The target is the inhibitor I9 domain-containing protein from Cannabis sativa.

Target sequence: MAMADENSSSSSIHIIYTEQPPNNEEPKAYHIGILASVLGSEAAAKEALAYSYTNSASGFSAKLTPQQVALLSKDPRVLQVLPNRKMELHSGKNKAIGMLH

Starting binder sequence: DRRRRIYRRLVRKYERLLKKLFPSFKIEFIPVFSEEGGGLIPDVMLRIEGEDPELKAEALMIIQVYVSNIEKEFAAQ

Here is the predicted structure of the unmutated complex.
Amino acid sequence: MAMADENSSSSSIHIIYTEQPPNNEEPKAYHIGILASVLGSEAAAKEALAYSYTNSASGFSAKLTPQQVALLSKDPRVLQVLPNRKMELHSGKNKAIGMLH
Amino acid sequence: DRRRRIYRRLVRKYERLLKKLFPSFKIEFIPVFSEEGGGLIPDVMLRIEGEDPELKAEALMIIQVYVSNIEKEFAAQ
Repeated sequence: MAMADENSSSSSIHIIYTEQPPNNEEPKAYHIGILASVLGSEAAAKEALAYSYTNSASGFSAKLTPQQVALLSKDPRVLQVLPNRKMELHSGKNKAIGMLH
Repeated sequence: DRRRRIYRRLVRKYERLLKKLFPSFKIEFIPVFSEEGGGLIPDVMLRIEGEDPELKAEALMIIQVYVSNIEKEFAAQ
């Protein structure tokens, strides 16, 4: 069947909280490697990656299908996978206040 | 009541963890409560103040993790 999977489509942004990279491995490459393990290639991982969190915590956000979420949830490098929730924040220059939805 | 006390304790636990992870930020978790469908609906209001936008994005990511943990641990009560 030639239909593009319309909603593979069922994919959406998730937060992936990970272990710290081992042996001072470069954090973004570490995150891309984890993501590539379920997407099948580094190129697909780079396209799906929305943000890589590299300073005080290790994690990333990426566009994932439910099947990919399930696979990542079993990866020992992955501590938690969450659907991304929108924050209604009221921000000043250095200040934010709000609630998750 | 006991459920409110449990929720406040969980919120304080994760607020402390977040403060340790981002010591340069002022962070406050404020428990709030409402009633819908005949039951208590706990939630948390978030205040975060700091100058580094990249660290702020990381803090907001970890906040989602910690709020999810609060919700899971409260539901297991």

Nothing here is measured experimentally: all structures and binding effects are computational predictions.

The first variant puts aspartate in place of the binder's Ala57, a second-helix residue resting against target Tyr51. Relative to the starting design, our baseline, predicted binding deteriorates. The model finds no reliable bound arrangement, perhaps because a charge is poorly accommodated against the aromatic ring.

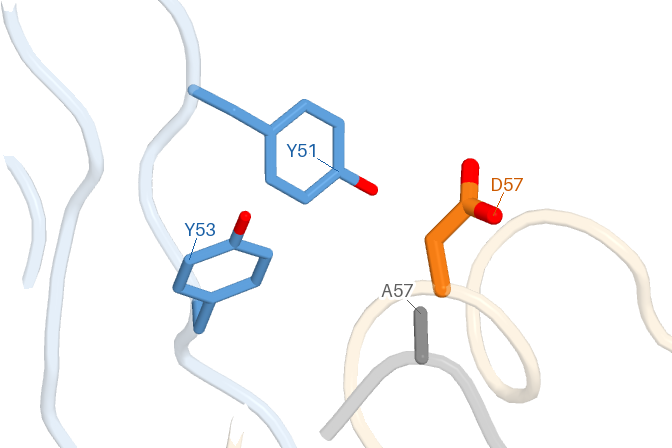
Aspartate in place of Ala57 near target Tyr51 and Tyr53, with the old side chain gray, the new one orange and target residues blue. Dashes in these pictures mark polar contacts in a single prediction; the discussion ignores those that don't recur across predictions.

Next come methionine in place of Leu46, alanine in place of Glu49, glutamine in place of Met61 and isoleucine in place of Glu71. On the binder's second strand, Leu46 touches target Met87 and pairs backbones with target Gly98, while Glu49 meets target Lys95. On the helix, Met61 contacts target Ile15 and Tyr53, and Glu71 forms a salt bridge with target Arg85. Predicted target engagement falls sharply. No dependable complex emerges; losing both nonpolar packing and a charge pair could contribute.

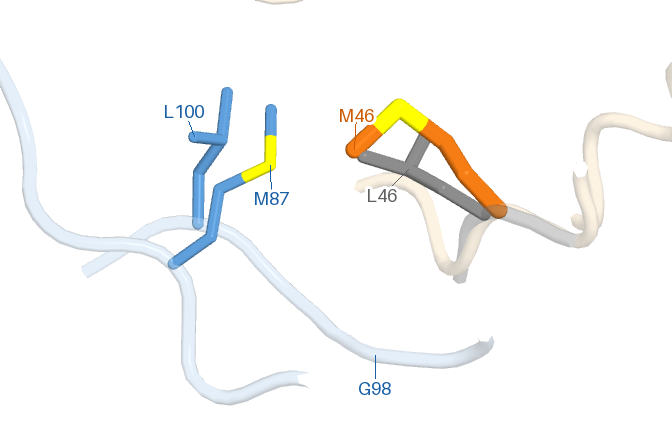
Methionine in place of Leu46, overlaid on the earlier pose, with target Met87, Gly98 and Leu100.

Another variant has arginine in place of Met45, glutamate in place of Ile48, valine in place of Ala57 and arginine in place of Gln64. Met45 lies against target Ile97 and Met99, Ile48 touches and pairs backbones with target Ala96, and Ala57 meets target Tyr51. Gln64 hydrogen-bonds to target Asn84 and the Arg85 backbone, and touches target Leu100. This binder is predicted to be much weaker than the baseline. Its placement is uncertain, plausibly because new charges land on largely nonpolar surfaces.

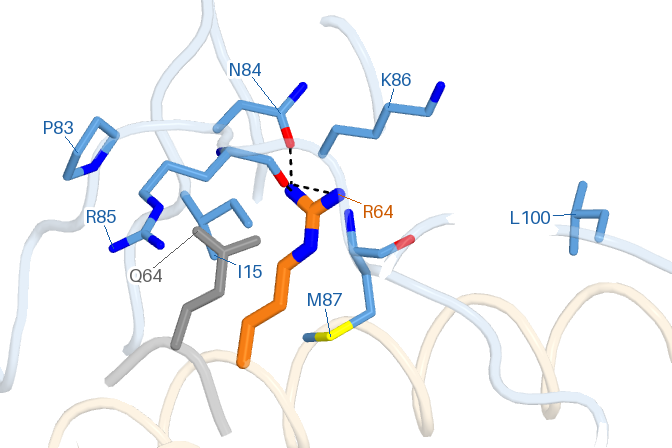
Arginine in place of Gln64, with target Ile15, Asn84, Arg85 and Leu100 among the residues drawn.

Now consider leucine in place of Asn69, which hydrogen-bonds from the second helix to target Gln80. According to the structural model, the mutation decreases binding. No convincing complex forms. Leucine is similar in size but its side chain cannot hydrogen-bond, suggesting that the amide matters.

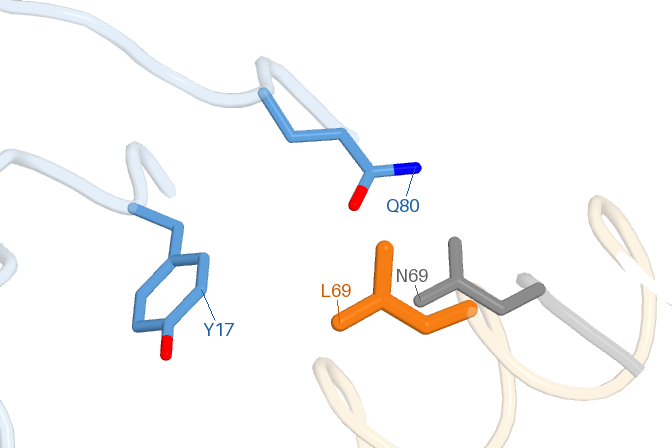
Leucine in place of Asn69, near target Tyr17 and Gln80.

The next variant combines tryptophan in place of Phe22, lysine in place of Arg47, aspartate in place of Glu51 and leucine in place of Glu71. The original residues respectively contact target Ser56, lie against Ile97, graze Asn94 and form the salt bridge to Arg85. Against the baseline, predicted binding deteriorates severely. The binder cannot be placed reliably, and the missing salt bridge is only one possible cause.

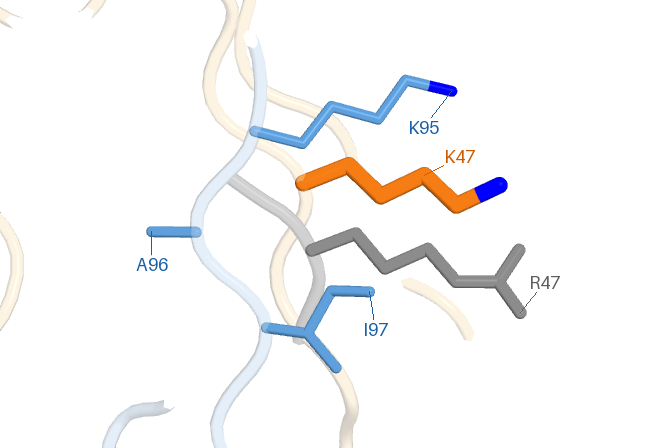
Lysine in place of Arg47, beside target Lys95, Ala96 and Ile97.

Take glutamine in place of Met45, tryptophan in place of Glu49, alanine in place of Lys56 and lysine in place of Ser68. Met45 covers target Ile97 and Met99, Glu49 meets target Lys95, Lys56 brushes target Asn94 through Ala96, and Ser68 touches target Leu82. Computed engagement is reduced. With no trustworthy bound structure, we cannot tell which mutation is responsible.

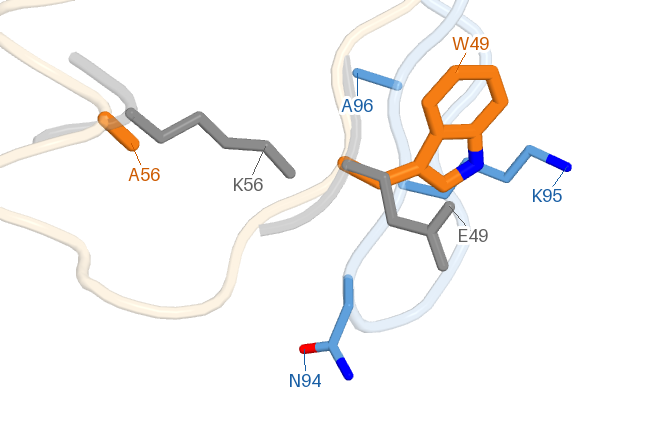
Tryptophan in place of Glu49 and alanine in place of Lys56, overlaid on the earlier pose, with target Asn94, Lys95 and Ala96.

Now methionine goes in place of Ile62, which sits on the second helix against target Tyr17 and Ala57. The result is a much stronger predicted binder, and it becomes the baseline. Met62 keeps the same partners, while binder Gln64 gains contact with target Arg85. The contacts alone hardly explain so large a gain, but a flexible, unbranched side chain may settle better against the tyrosine, and methionine generally suits helices.

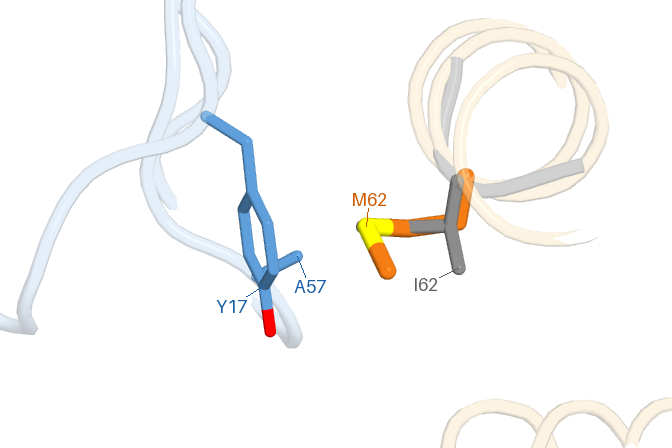
Methionine in place of Ile62, with target Tyr17 and Ala57.

Onto this baseline go leucine in place of Arg47, tyrosine in place of Ile48, glutamine in place of Glu54 and methionine in place of Glu58. Arg47 and Ile48 contact target Ile97 and Ala96, respectively, and Glu54 skims target Tyr51, Thr54 and Asn55. Glu58 rests on target Tyr53 and Asn55, hydrogen-bonding to the latter and to the target loop backbone from Thr54 through Ala57. In the model, these mutations greatly decrease binding. No credible complex remains. Methionine cannot reproduce the carboxylate's hydrogen bonds, a likely contributor, though not tested alone.

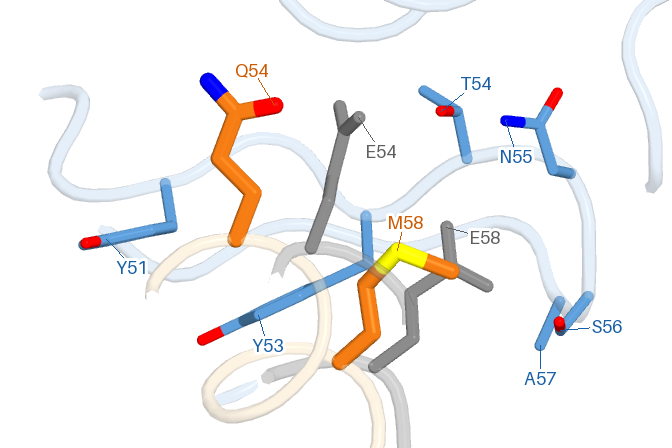
Methionine in place of Glu58 and glutamine in place of Glu54, with target Tyr51 and Tyr53 through Ala57.

We return to binder Ala57, next to target Tyr51, with leucine in its place. Predicted binding stays about the same, and alanine is retained. Leucine still touches the tyrosine but finds no new partner. Together with the aspartate result, this suggests the site tolerates nonpolar bulk better than negative charge.

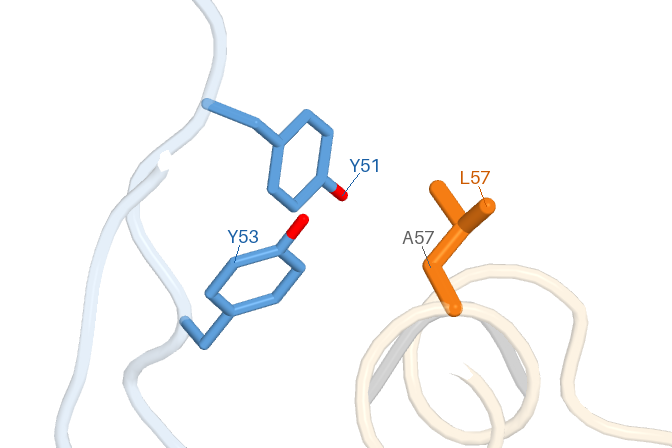
Leucine in place of Ala57, near target Tyr51 and Tyr53.

Next are tryptophan in place of Ile48, glutamine in place of both Glu49 and Gly50, and isoleucine in place of Met62. Ile48 and Gly50 pair backbones with target Ala96 and Asn94, Glu49 touches target Lys95, and Met62 meets target Tyr17 and Ala57. Modelled engagement drops far below the baseline. The binding arrangement is unresolved. Reversing the helpful methionine mutation probably hurts, and larger side chains may also disturb the strand pairing.

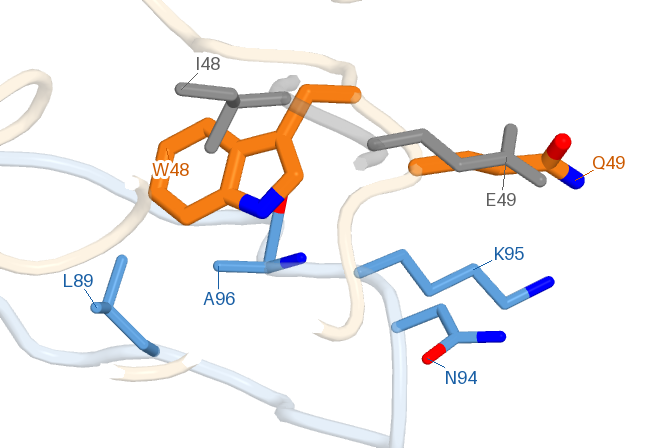
Tryptophan in place of Ile48 and glutamine in place of Glu49, overlaid on the earlier pose, with target Leu89 and Asn94 through Ala96.

Another variant pairs valine in place of Leu21 with asparagine in place of Gln64. Leu21, on the first helix, makes a backbone hydrogen bond to target Ser56; Gln64 hydrogen-bonds to target Asn84 and Arg85 and touches Leu100. This binder is expected to be far weaker than the baseline. It has no well-defined placement. The shorter amide may fall short of its partners, although valine could share the blame.

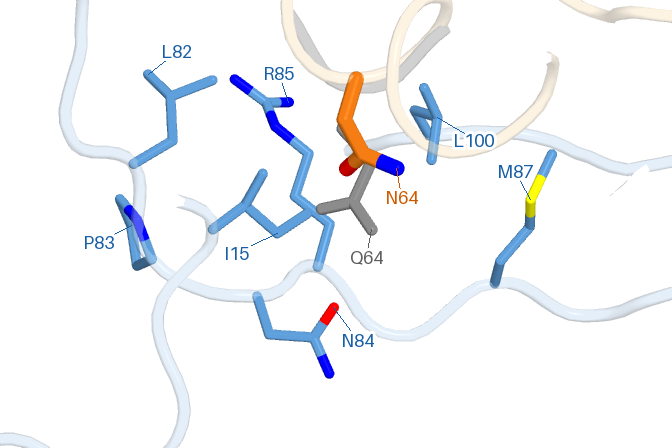
Asparagine in place of Gln64, with target Asn84, Arg85 and Leu100 among its neighbors.

Now lysine goes in place of Glu71, the salt-bridge partner of target Arg85. According to the model, this greatly decreases binding. Lys71 only grazes target Leu100, and a new contact between binder Gln64 and target Met87 does not compensate. Turning attraction into repulsion is the likely cause, consistent with the earlier losses in variants carrying isoleucine or leucine here.

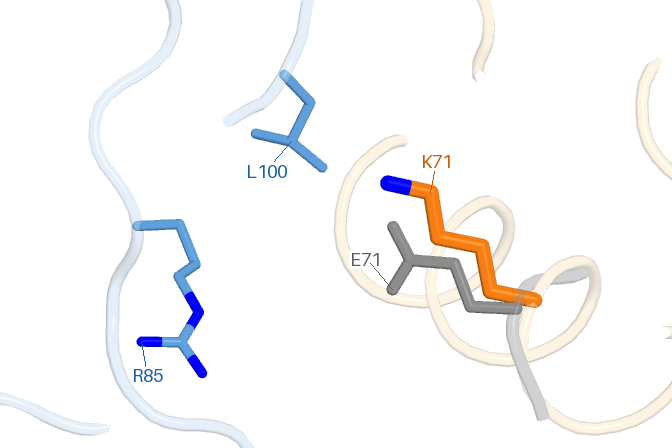
Lysine in place of Glu71, with target Arg85 and Leu100.

Consider proline in place of Glu54 with alanine in place of Leu60. Glu54 lightly touches target Tyr51, Thr54 and Asn55, and Leu60 rests on target Met87. Relative to the baseline, predicted binding deteriorates sharply. Pro54 just brushes the tyrosine and Ala60 hardly reaches the methionine, although binder Met61 gains target Gly59. Lost nonpolar packing or proline's backbone constraints could be responsible.

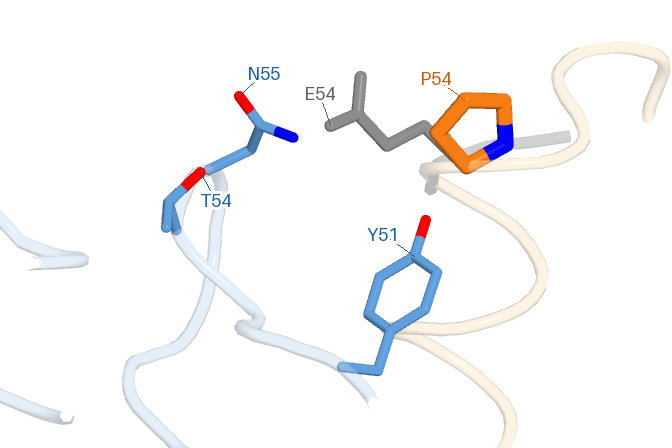
Proline in place of Glu54, near target Tyr51, Thr54 and Asn55.

Alanine in place of Leu60 appears again, with serine in place of Leu46, lysine in place of Glu49 and aspartate in place of Glu54. The two leucines respectively touch target Met87 and pair backbones with Gly98; the glutamates meet target Lys95 and skim the Tyr51 region. Predicted engagement is greatly reduced. Asp54 hydrogen-bonds to target Tyr51, but Ser46 only grazes target Met87, and Lys49 and Ala60 have no lasting partners. Contacts with target Ala96, Gly98, Ile97 and Met99 are lost, suggesting that the paired strands loosen.

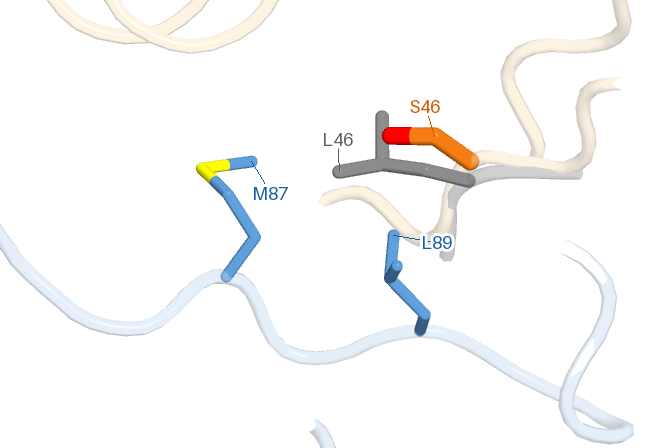
Serine in place of Leu46, with the old binder overlaid on the new pose, near target Met87 and Leu89.

Next come histidine in place of Phe22, lysine in place of Arg47, arginine in place of Glu51 and methionine in place of Ile63. The originals contact target Ser56, Ile97, Asn94 and, faintly, Leu100, respectively. This is a weaker predicted binder than the baseline. The binder shifts: Met63 reaches target Met87, and Leu21 and Glu58 add packing around target Ser56, though His22 scarcely touches it. Lys47 and Arg51 disengage, and neighboring strand contacts disappear, apparently outweighing the gains.

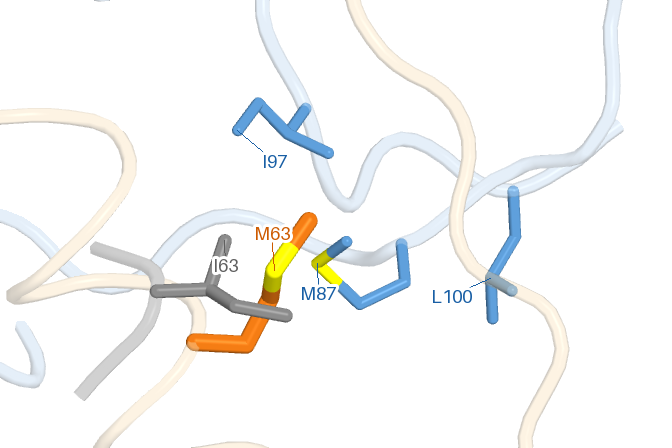
Methionine in place of Ile63, with target Met87, Ile97 and Leu100.

Now methionine goes in place of Asp43, a strand residue lying against target Met99. The model predicts a large decrease in binding. Met43 keeps that contact, but binder Arg47 loses target Ile97 and binder Gln64 loses target Leu100. Why these other contacts suffer is unclear; a nonpolar neighbor evidently does not guarantee that a nonpolar replacement helps.

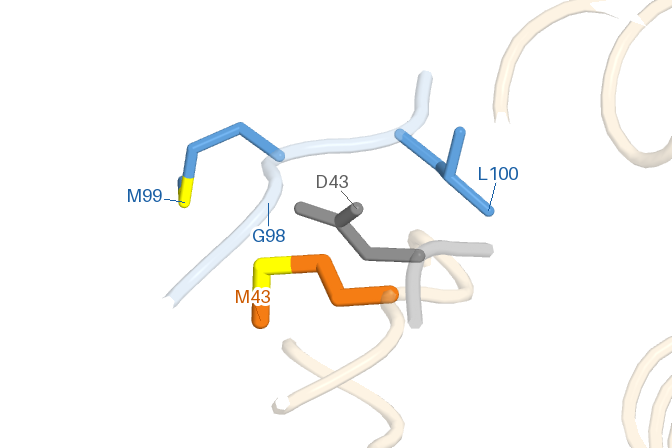
Methionine in place of Asp43, beside target Gly98, Met99 and Leu100.

Another variant has phenylalanine in place of Leu46 and valine in place of Ile48. These positions pair backbones with target Gly98 and Ala96, respectively, and Ile48 also packs against that alanine. Predicted binding improves, and both mutations enter the baseline. The backbone bonds persist, and Phe46 spreads across target Met87, Leu89, Gly98 and Met99. Val48 gives up its packing, as does binder Gln64 with target Arg85. The ring plausibly fills a nonpolar space, though valine's share is unknown.

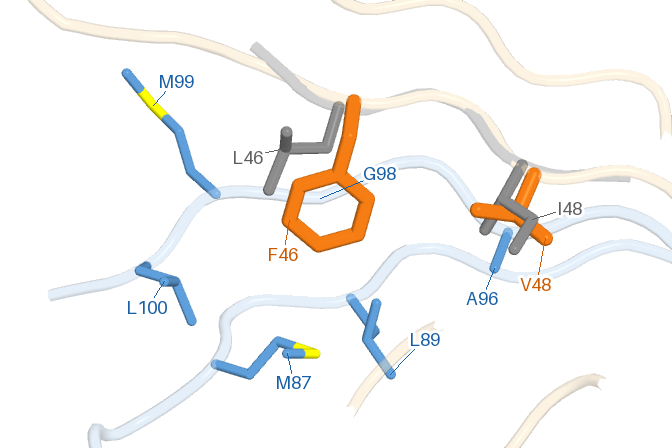
Phenylalanine in place of Leu46 and valine in place of Ile48, with target Met87, Leu89, Ala96 and Gly98 through Leu100.

To this are added lysine in place of Leu21, phenylalanine in place of Met61, isoleucine in place of Val65 and histidine in place of Ser68. Leu21 makes its backbone bond to target Ser56, Met61 touches target Ile15 and Tyr53, Val65 meets target Tyr17 and Leu82, and Ser68 also touches that leucine. Predicted engagement improves, and all four are kept. Phe61 covers target Ile15, Ile16, Tyr17, Tyr53, Ala57 and Gly59; Ile65 meets target Ile15 and Tyr17; His68 stays on target Leu82; and Lys21 makes only glancing contacts. Binder Glu54 gains a hydrogen bond to target Asn55, while binder Leu55 and Ala57 lose their packing. Fuller coverage of the target's sheet may explain the gain, but no mutation is isolated.

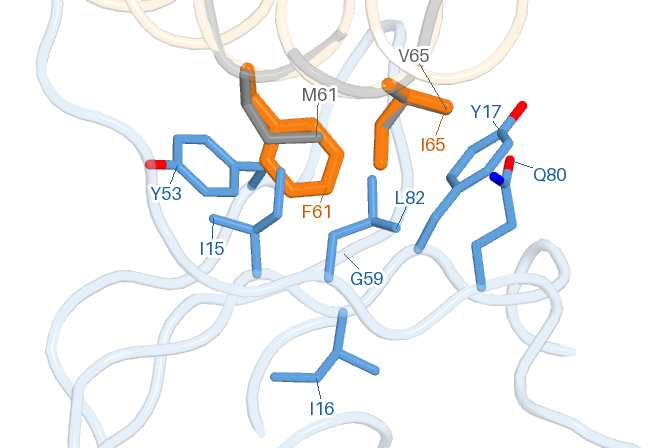
Phenylalanine in place of Met61 and isoleucine in place of Val65, with target Ile15, Tyr17, Tyr53 and Leu82 among the residues drawn.

This is the best design overall, with a confidently modelled interface and far better predicted binding than the start.

Final binder sequence: DRRRRIYRRLVRKYERLLKKKFPSFKIEFIPVFSEEGGGLIPDVMFRVEGEDPELKAEALFMIQIYVHNIEKEFAAQ

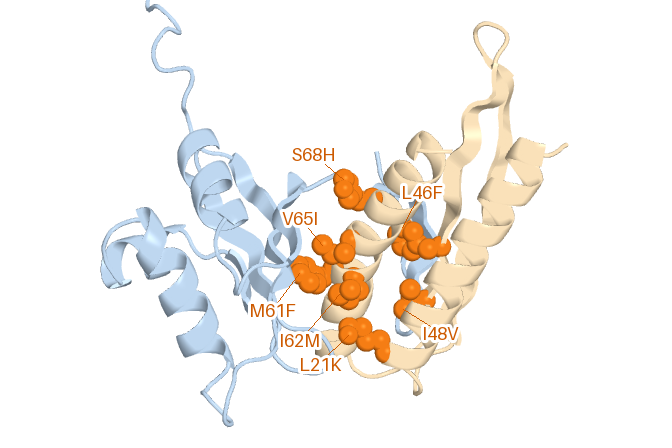
The whole final complex, with the target pale blue, the binder pale orange and side chains that differ from the start as orange spheres.

The predictions favor a binder that pairs a strand with the target's Asn94 to Gly98 stretch, through binder positions 46, 48 and 50, and lays a helix across the target's sheet. Nonpolar side chains fill this interface: methionine at binder position 62 against target Tyr17 has the clearest support, while Phe46 and Leu60 near target Met87 and Leu89, and Phe61 and Ile65 near target Ile15, are supported by combined mutations.

Around that core, the predictions favor keeping the binder's polar anchors: Glu71 for target Arg85, Asn69 for target Gln80 and, less directly tested, Glu58 for the target's Thr54 to Ala57 loop and Gln64 for target Asn84. They argue against negative charge at binder position 57, positive charge at 71, methionine in place of Asp43, and combinations that shrink the nonpolar core or loosen the paired strands.